Shaping a minibinder against a ThiamineS protein from Hippea

A phenylalanine, set on a strand just before two prolines and a tail of glycines, marks the binding site on our target, a ThiamineS protein from Hippea. Facing it is a 93-residue minibinder that makes contact through its second and third helices. Every structure and outcome here comes from computer prediction, and no binding has been tested in the laboratory.

Target sequence: MVKISFYTLFRLDLGIKDITLEIDKEISLEKLLLLAERKIGKKFTYKLIENGKLLNTAIVLVNGKNVHHLEGLKTLIKNGDKIDLFPPGGGG

Starting binder: HPSLKSLRIMLRLMEEVNDVEREVERFISEYFENDPEQAEELLSLMRNQFSNQRLYIKKLVEKGLSDEEVLEEDFADFKAFVFAVIRDFVENQ

A model of the two together, with the target as the first chain:
């Protein structure tokens, strides 16, 4: 199981604290986030990604490490990983 | 309209959020005193997320969606995140 947790405005907008996903093999963070959207039935990745890149003002942690210090959207995710998602600054 | 009890909870939690932010800003300024560019980068990220946390608390209280235990648990989760971000930033500098 991969656990994905939503914080601050994500938690408010989506109405959930976290979800879990089972994956068959290691997949990229980007693919994992798209699977999460399908499970929730709501879109949220547009607040994290612009022009194929993670926004510098969003914070995505994989096991407590910022993905900007890993492989960004290409960071490989496996069962047992924990993902924490924080939106960019609320310009409102 | 929020109840008086809900408003008191919100104000207490806002004070706690502000206190933690001040401690975080003090730590970052002291730790990176010789690297003001790195300090400002992390301060900017933290200020942004603390602003989001305050808005989150305000919105929940306005909607009557959370009791004190839930708000305190959510704030504890937020604090754990703040320390994780700082730790990662420190370890990768």
């Amino acid at each position: 199981m991969v656990k994905i947790s939503f914080y601050t405005l994500f938690r408010l907008d989506l109405g959930i604290k976290d979800i879990t996903l089972e994956i068959d093999k290691e997949i990229s963070l980007e693919k994992l986030l798209l699977l999460a959207e399908r499970k929730i039935g709501k879109k949220f990745t547009y607040k994290l990604i612009e022009n194929g890149k993670l926004l510098n003002t969003a914070i995505v942690l994989v096991n407590g490490k910022n993905v900007h210090h890993l492989e960004g959207l290409k960071t490989l995710i496996k069962n047992g990983d924990k993902i924490d998602l924080f939106p960019p600054g609320g310009g409102g | 309209h929020p109840s008086l009890k809900s408003l008191r909870i919100m104000l207490r939690l806002m004070e706690e959020v502000n206190d933690v932010e001040r401690e975080v800003e003090r730590f970052i300024s002291e730790y990176f005193e010789n690297d003001p560019e790195q300090a400002e980068e992390l301060l900017s990220l933290m200020r942004n997320q603390f602003s989001n946390q305050r808005l989150y608390i305000k919105k929940l209280v306005e909607k009557g969606l959370s009791d004190e235990e839930v708000l305190e648990e959510d704030f504890a989760d937020f604090k754990a995140f703040v320390f994780a971000v700082i730790r990662d930033f420190v370890e990768n500098q």

Each variant is compared with the parent, the best design so far. All replacements are in the binder.

1. What happens with lysine in place of Leu45, valine in place of Leu60 and glutamate in place of Asp88? Result: The modelled interface deteriorates. Lys45 adds hydrogen bonds to the target's Asn56, Val60 only grazes the target's Leu12 as leucine did, and Glu88 keeps the hydrogen bonds to the target's Asn66 backbone and His69. These contacts do not explain the decline.

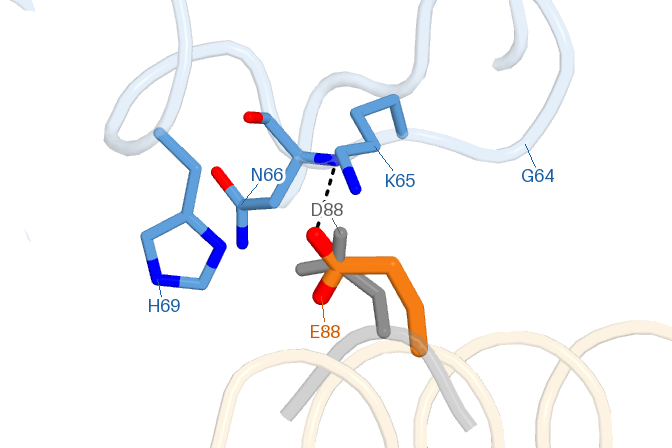
Glutamate in place of Asp88 beside the target's Lys65, Asn66 and His69, with the old side chain gray, the new one orange and target residues blue. Dashes in these pictures mark polar contacts in a single prediction; some don't hold up in repeat predictions, and the text doesn't count them.

2. How does the binder fare with leucine in place of Gln49, isoleucine in place of Glu73 and leucine in place of Phe81? Result: The modelled interface holds level, and the parent stays. Leu49 still lies against the target's Ile59 and Phe86 but cannot hydrogen-bond to its Pro87 backbone, while Ile73 gives up a salt bridge to its Lys17. Leu81 keeps the target's Leu61 and Phe86, trading Ile59 for Tyr7 and Asp84. Neither lost polar link seems essential.

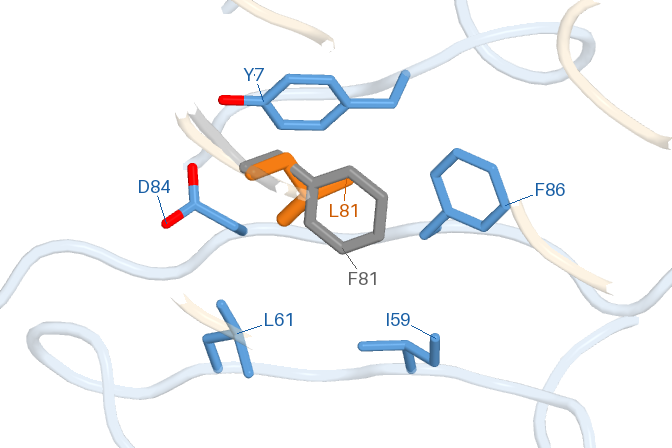
Leucine in place of Phe81 among the target's Tyr7, Ile59, Leu61, Asp84 and Phe86.

3. What of glutamine in place of Asn48, glutamate in place of Gln53 and leucine in place of Tyr56, all on helix 2? Result: Little changes in the modelled interface. Gln48 touches the target's Gly89 without the former backbone hydrogen bond, and position 53 still only brushes its Thr8. Leu56 covers the target's Thr8, Arg11 and Leu12 as tyrosine does, suggesting that this patch needs no aromatic ring.

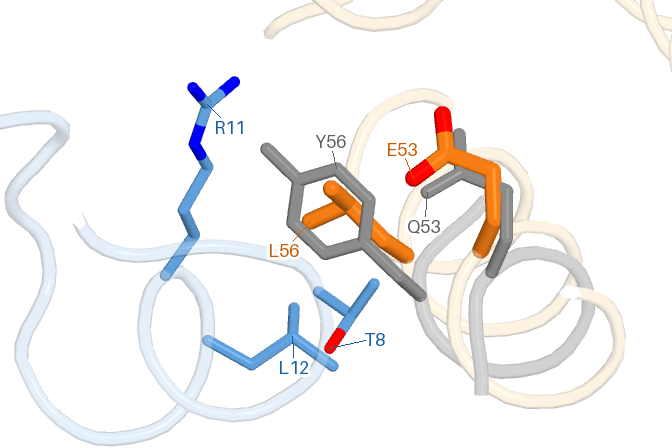
Leucine in place of Tyr56 and glutamate in place of Gln53, near the target's Thr8, Arg11 and Leu12.

4. What follows from aspartate in place of Asn48 and phenylalanine in place of Tyr56? Result: The modelled interface is about as good as the parent's. Position 48 again loses its hydrogen bond to the target's Gly89, and Phe56 keeps tyrosine's partners. That bond and the tyrosine hydroxyl both appear dispensable.

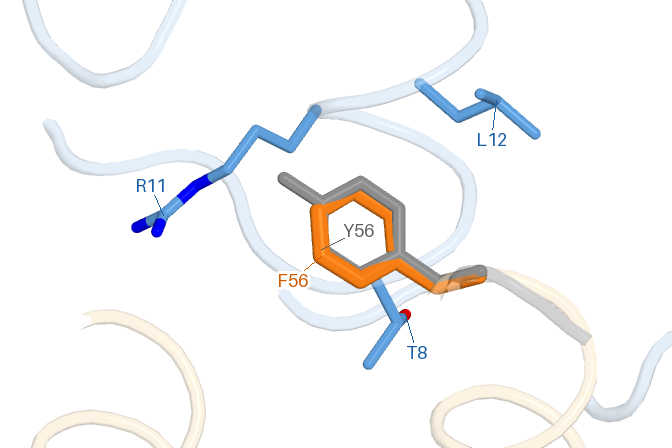
Phenylalanine in place of Tyr56 beside the target's Thr8, Arg11 and Leu12.

5. What comes of methionine in place of Asn52, valine in place of Phe81 and leucine in place of Asp88? Result: The modelled interface deteriorates sharply. Met52 exchanges hydrogen bonds to the backbone of the target's Pro88 and Gly90 for contact with Pro87, and Val81 shifts from the target's Ile59 toward Tyr7 and Asp84. Leu88 cannot hydrogen-bond to the target's Asn66 or His69. A greasy group in that polar spot is a plausible culprit, though it is not tested alone.

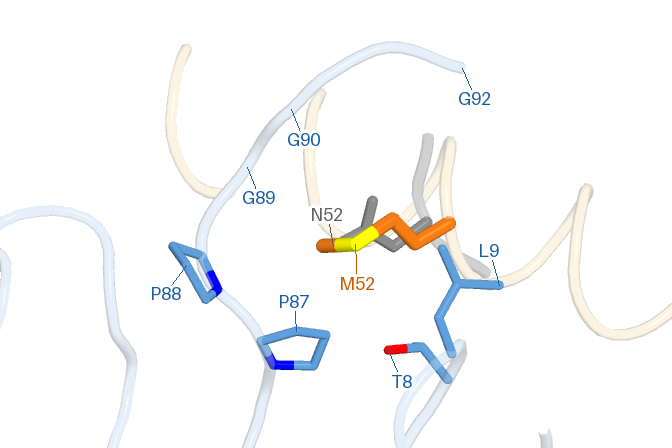
Methionine in place of Asn52 near the target's Thr8, Leu9 and Pro87 to Gly90.

6. Where do leucine in place of Asn52 and arginine in place of Glu72 take the design? Result: The modelled interface improves, and this variant becomes the parent. Leu52 gives up asparagine's backbone hydrogen bonds, keeps the target's Thr8 and Leu9, and adds its Phe86, Pro87 and Gly89. This largely nonpolar surface probably suits leucine. Position 72 has no lasting contact before or after, but an indirect contribution cannot be excluded.

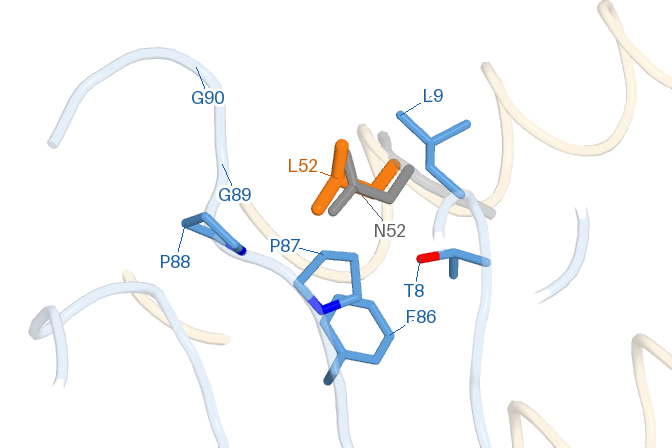
Leucine in place of Asn52 among the target's Thr8, Leu9, Phe86, Pro87 and Gly89.

7. What is the effect of glycine in place of Ser6, on helix 1, and alanine in place of Glu37, on helix 2? Result: This pair makes the modelled interface deteriorate. Neither position holds a steady contact with the target in either design, so the contacts offer no explanation.

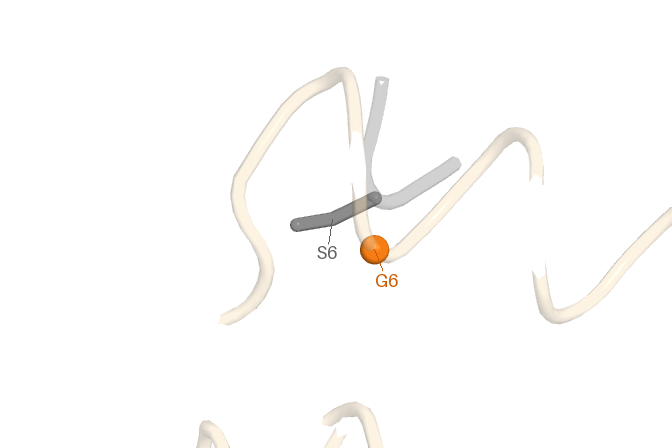
Glycine in place of Ser6, with no target residue close enough to be drawn.

8. And glycine in place of Ser6 together with leucine in place of Gln53 and alanine in place of Phe81? Result: Here the modelled interface improves, and all three replacements pass into the new parent. Leu53 rests on the target's Thr8, which glutamine only skimmed. Ala81 keeps the target's Tyr7 and Phe86 while releasing Ile59, Leu61 and Asp84, and Gly6 stays out of contact. The binder's Gln49 also regains a hydrogen bond to the target's Pro87, lost in variant 6. Less bulk at 81 may let the helices settle differently, but the credit cannot be divided.

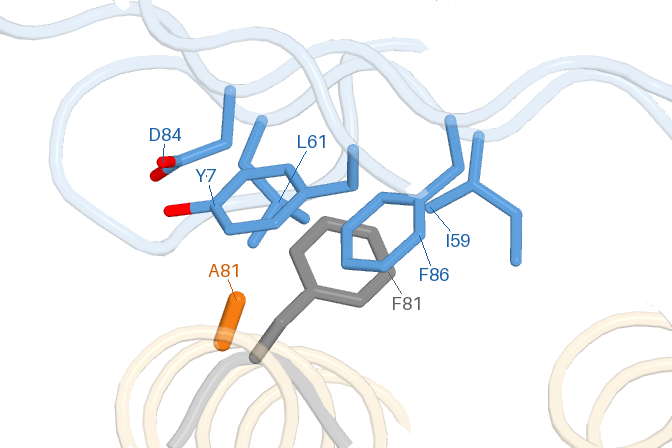
Alanine in place of Phe81 facing the target's Tyr7, Ile59, Leu61, Asp84 and Phe86.

9. What do glutamine in place of Glu21 and arginine in place of Ala84 bring? Result: The modelled interface stays much the same, so the parent is kept. Position 21 remains out of contact. Where alanine hardly reached the target, Arg84 hydrogen-bonds to its Tyr7 and forms a salt bridge with its Asp84. The cost of taking charged groups out of water may offset these links.

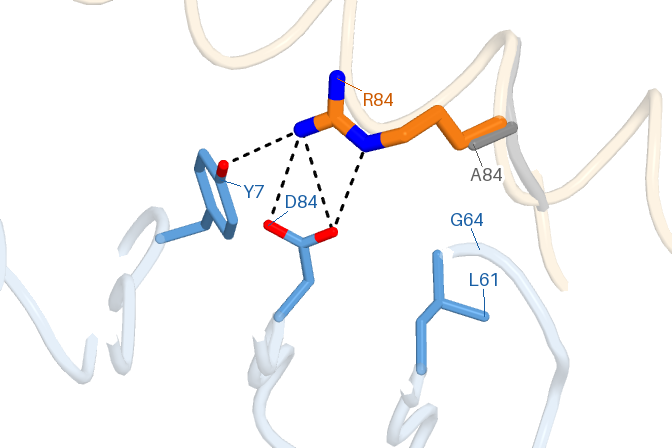
Arginine in place of the binder's Ala84, near the target's Tyr7, Leu61, Gly64 and Asp84.

10. How about serine in place of Tyr56 and tryptophan in place of Leu60? Result: No real change appears in the modelled interface. Little Ser56 keeps the target's Thr8 but no longer reaches Arg11 or Leu12, while the large Trp60 now leans on Leu12. One may compensate for the other, or both may matter little.

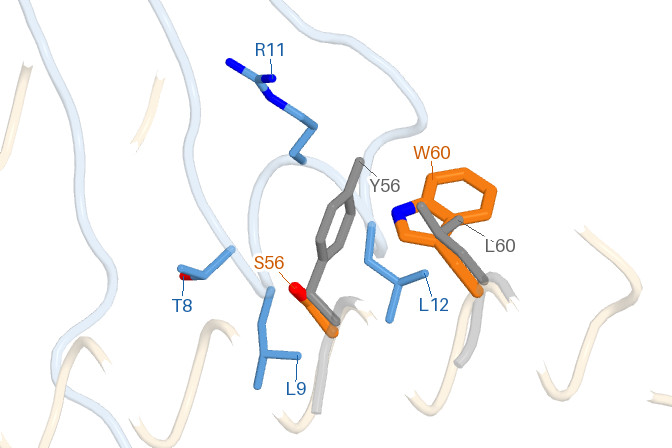
Serine in place of Tyr56 and tryptophan in place of Leu60, near the target's Thr8, Arg11 and Leu12.

11. What happens with asparagine in place of Leu52, tyrosine in place of Leu53 and phenylalanine in place of Ala81? Result: A large deterioration of the modelled interface follows. Asn52 recovers its backbone hydrogen bonds to the target's Pro88 and Gly90 but leaves Thr8 and Pro87. Tyr53 still meets the target's Thr8, and Phe81 touches only its Phe86. Positions altered in variants 6 and 8 all change together, which supports the parent's combination without singling out one member.

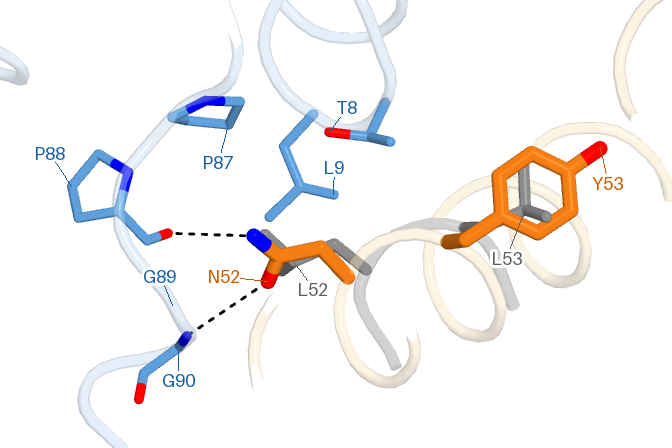
Asparagine in place of Leu52 and tyrosine in place of Leu53, near the target's Thr8, Leu9 and Pro87 to Gly90.

12. What results from glutamate in place of Tyr56 and valine in place of Ala84? Result: The modelled interface neither gains nor loses appreciably. Glu56 retains only the target's Thr8 and forms no salt bridge with the nearby Arg11, while Val84 settles against the target's Leu61 and Gly64. Both positions look tolerant.

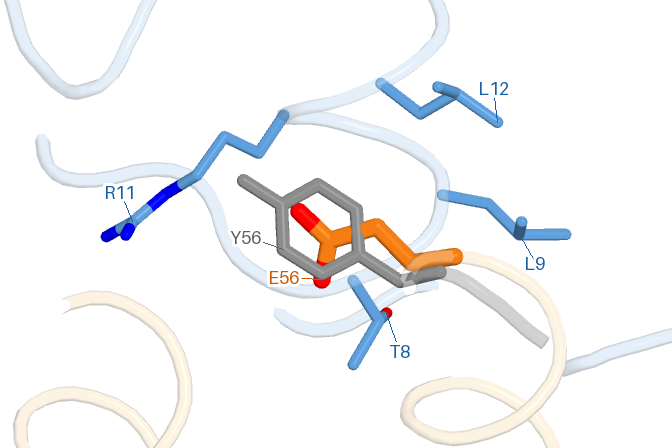
Glutamate in place of Tyr56 near the target's Thr8, Leu9, Arg11 and Leu12.

13. How does the design respond to threonine in place of Asn48 and methionine in place of Tyr56? Result: The modelled interface remains on a par with the parent's. Position 48 is only at the fringe of the target's tail, before and after. Met56 keeps the target's Thr8 and Arg11, and the binder's Leu60 takes up the contact with Leu12, perhaps covering for tyrosine.

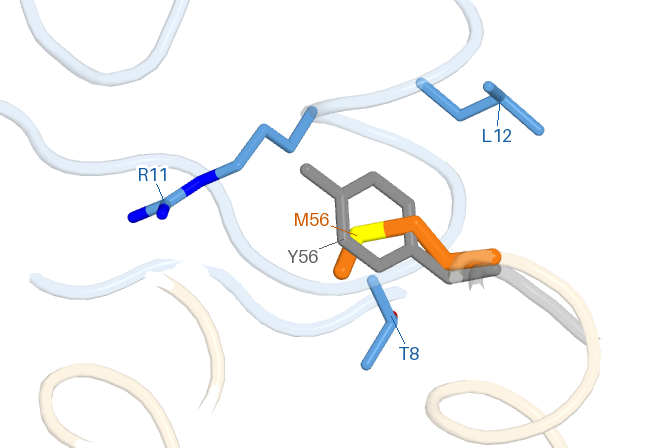
Methionine in place of Tyr56 beside the target's Thr8, Arg11 and Leu12.

14. What of methionine in place of Leu53 and lysine in place of Asp88? Result: The modelled interface deteriorates severely. Met53 keeps the contact with the target's Thr8. Lys88, however, loses the target's Lys65, Asn66 and His69, hydrogen bonds included, and touches only Gly64. A positive charge near Lys65 is the likelier cause, and variant 5, which loses the same bonds, also fares badly.

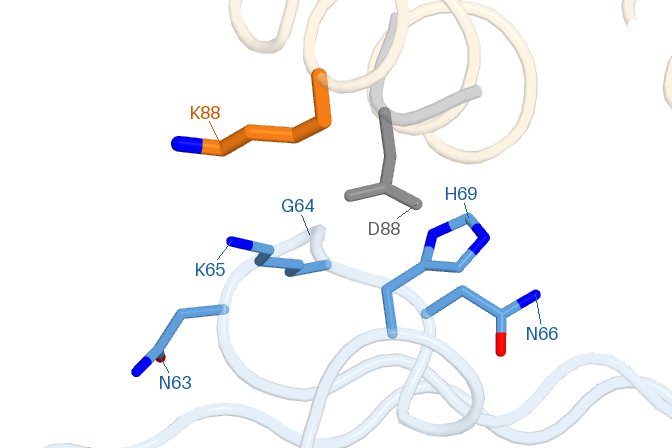
Lysine in place of Asp88 near the target's Gly64, Lys65, Asn66 and His69.

15. What comes of asparagine in place of Tyr56 and isoleucine in place of Leu60? Result: This time the modelled interface deteriorates. Asn56 touches the target's Thr8 and Leu9 but leaves Arg11 and Leu12, and Ile60 scarcely reaches Leu12. In the other variants where position 56 lets go of Leu12, position 60 takes over, so leaving it uncovered may be the problem. Isoleucine, like the valine of variant 1, also branches near the backbone, which helices tend to disfavor.

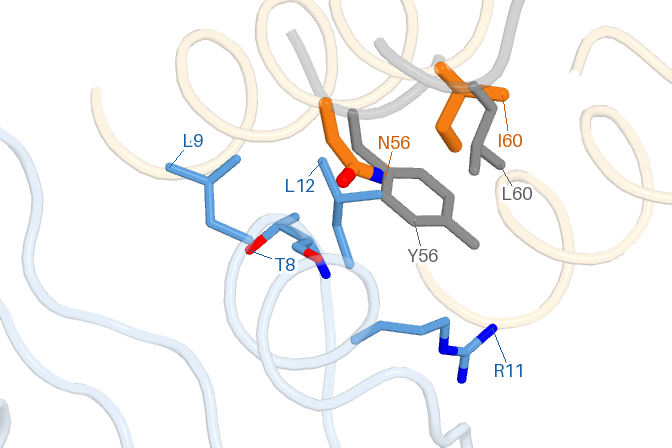
Asparagine in place of Tyr56 and isoleucine in place of Leu60, near the target's Thr8, Leu9, Arg11 and Leu12.

16. What follows from alanine in place of Leu11, methionine in place of Tyr56 and serine in place of Asn92? Result: The modelled interface is essentially unchanged. The binder's position 11, on helix 1, has no steady contact either way, and Ser92 touches the target's His69 as asparagine does. Met56 behaves as in variant 13, with Leu60 again covering the target's Leu12.

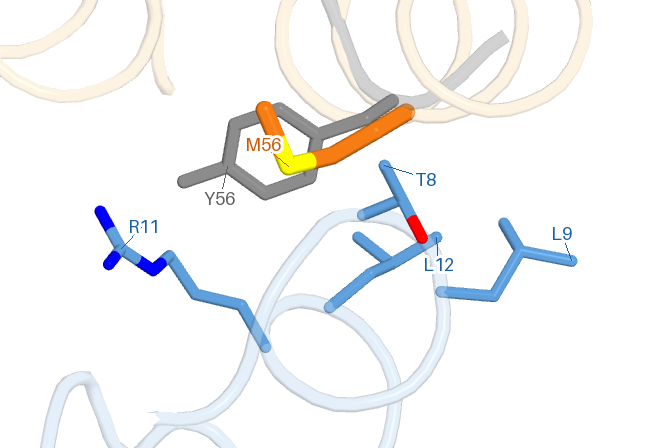
Methionine in place of Tyr56 near the target's Thr8, Leu9, Arg11 and Leu12.

17. How does the binder fare with tyrosine in place of Leu60, proline in place of Asp74 and serine in place of Ala81? Result: The modelled interface deteriorates greatly. Tyr60 gains contact with the target's Leu12, and Ser81 adds a hydrogen bond to its Tyr7. Pro74, though, forfeits the salt bridges to the target's Arg11 and Lys17, and proline may distort helix 3. It is the leading suspect, although the replacements are not separated.

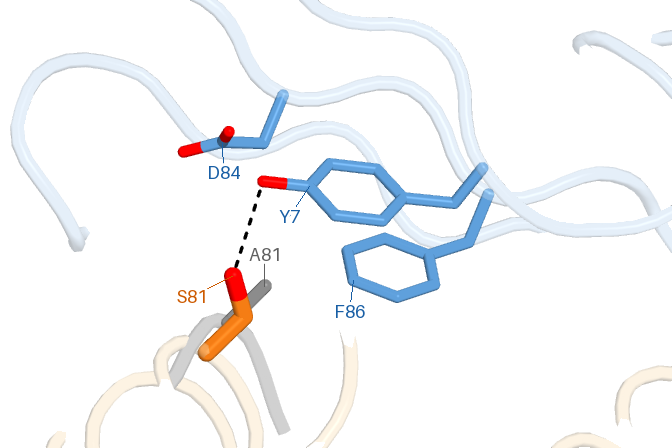
Serine in place of Ala81 beside the target's Tyr7, Asp84 and Phe86.

The best design is variant 8, which carries Gly6, Leu52, Leu53, Arg72 and Ala81. Its modelled interface is far better than the starting one and is predicted with confidence.

Final binder: HPSLKGLRIMLRLMEEVNDVEREVERFISEYFENDPEQAEELLSLMRNQFSLLRLYIKKLVEKGLSDEEVLREDFADFKAAVFAVIRDFVENQ

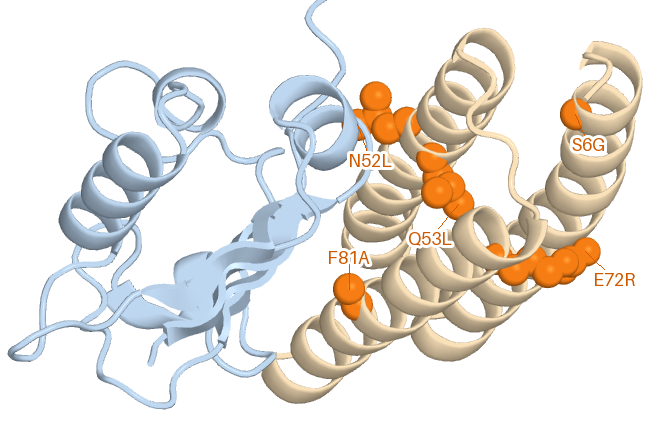
The whole final complex, with the target pale blue, the binder pale orange and side chains that differ from the start as orange spheres.

What does this target want from a binder? On helix 2, the predictions favor leucines at 52 and 53 against the target's Thr8, with Leu52 also reaching Leu9 and Pro87. On helix 3, they favor a small alanine at 81 facing the target's Tyr7 and Phe86, among the nonpolar Phe78, Val82 and Val85. These preferences come from combined replacements and hold best as a set.

Around that core, the predictions favor acidic binder residues: Asp74 and Asp77 opposite the target's Arg11, Asp74 also opposite Lys17, and Asp88 beside Lys65, hydrogen-bonding to Asn66 and His69. Binder positions 48, 56 and 84 accept varied side chains, apparently provided that 56 or 60 covers the target's Leu12.

The predictions count against variants with leucine or lysine at 88, proline at 74, valine or isoleucine at 60, or the original Asn52 and Phe81 restored alongside Tyr53. Extra hydrogen bonds or salt bridges do not in themselves promise a better modelled interface.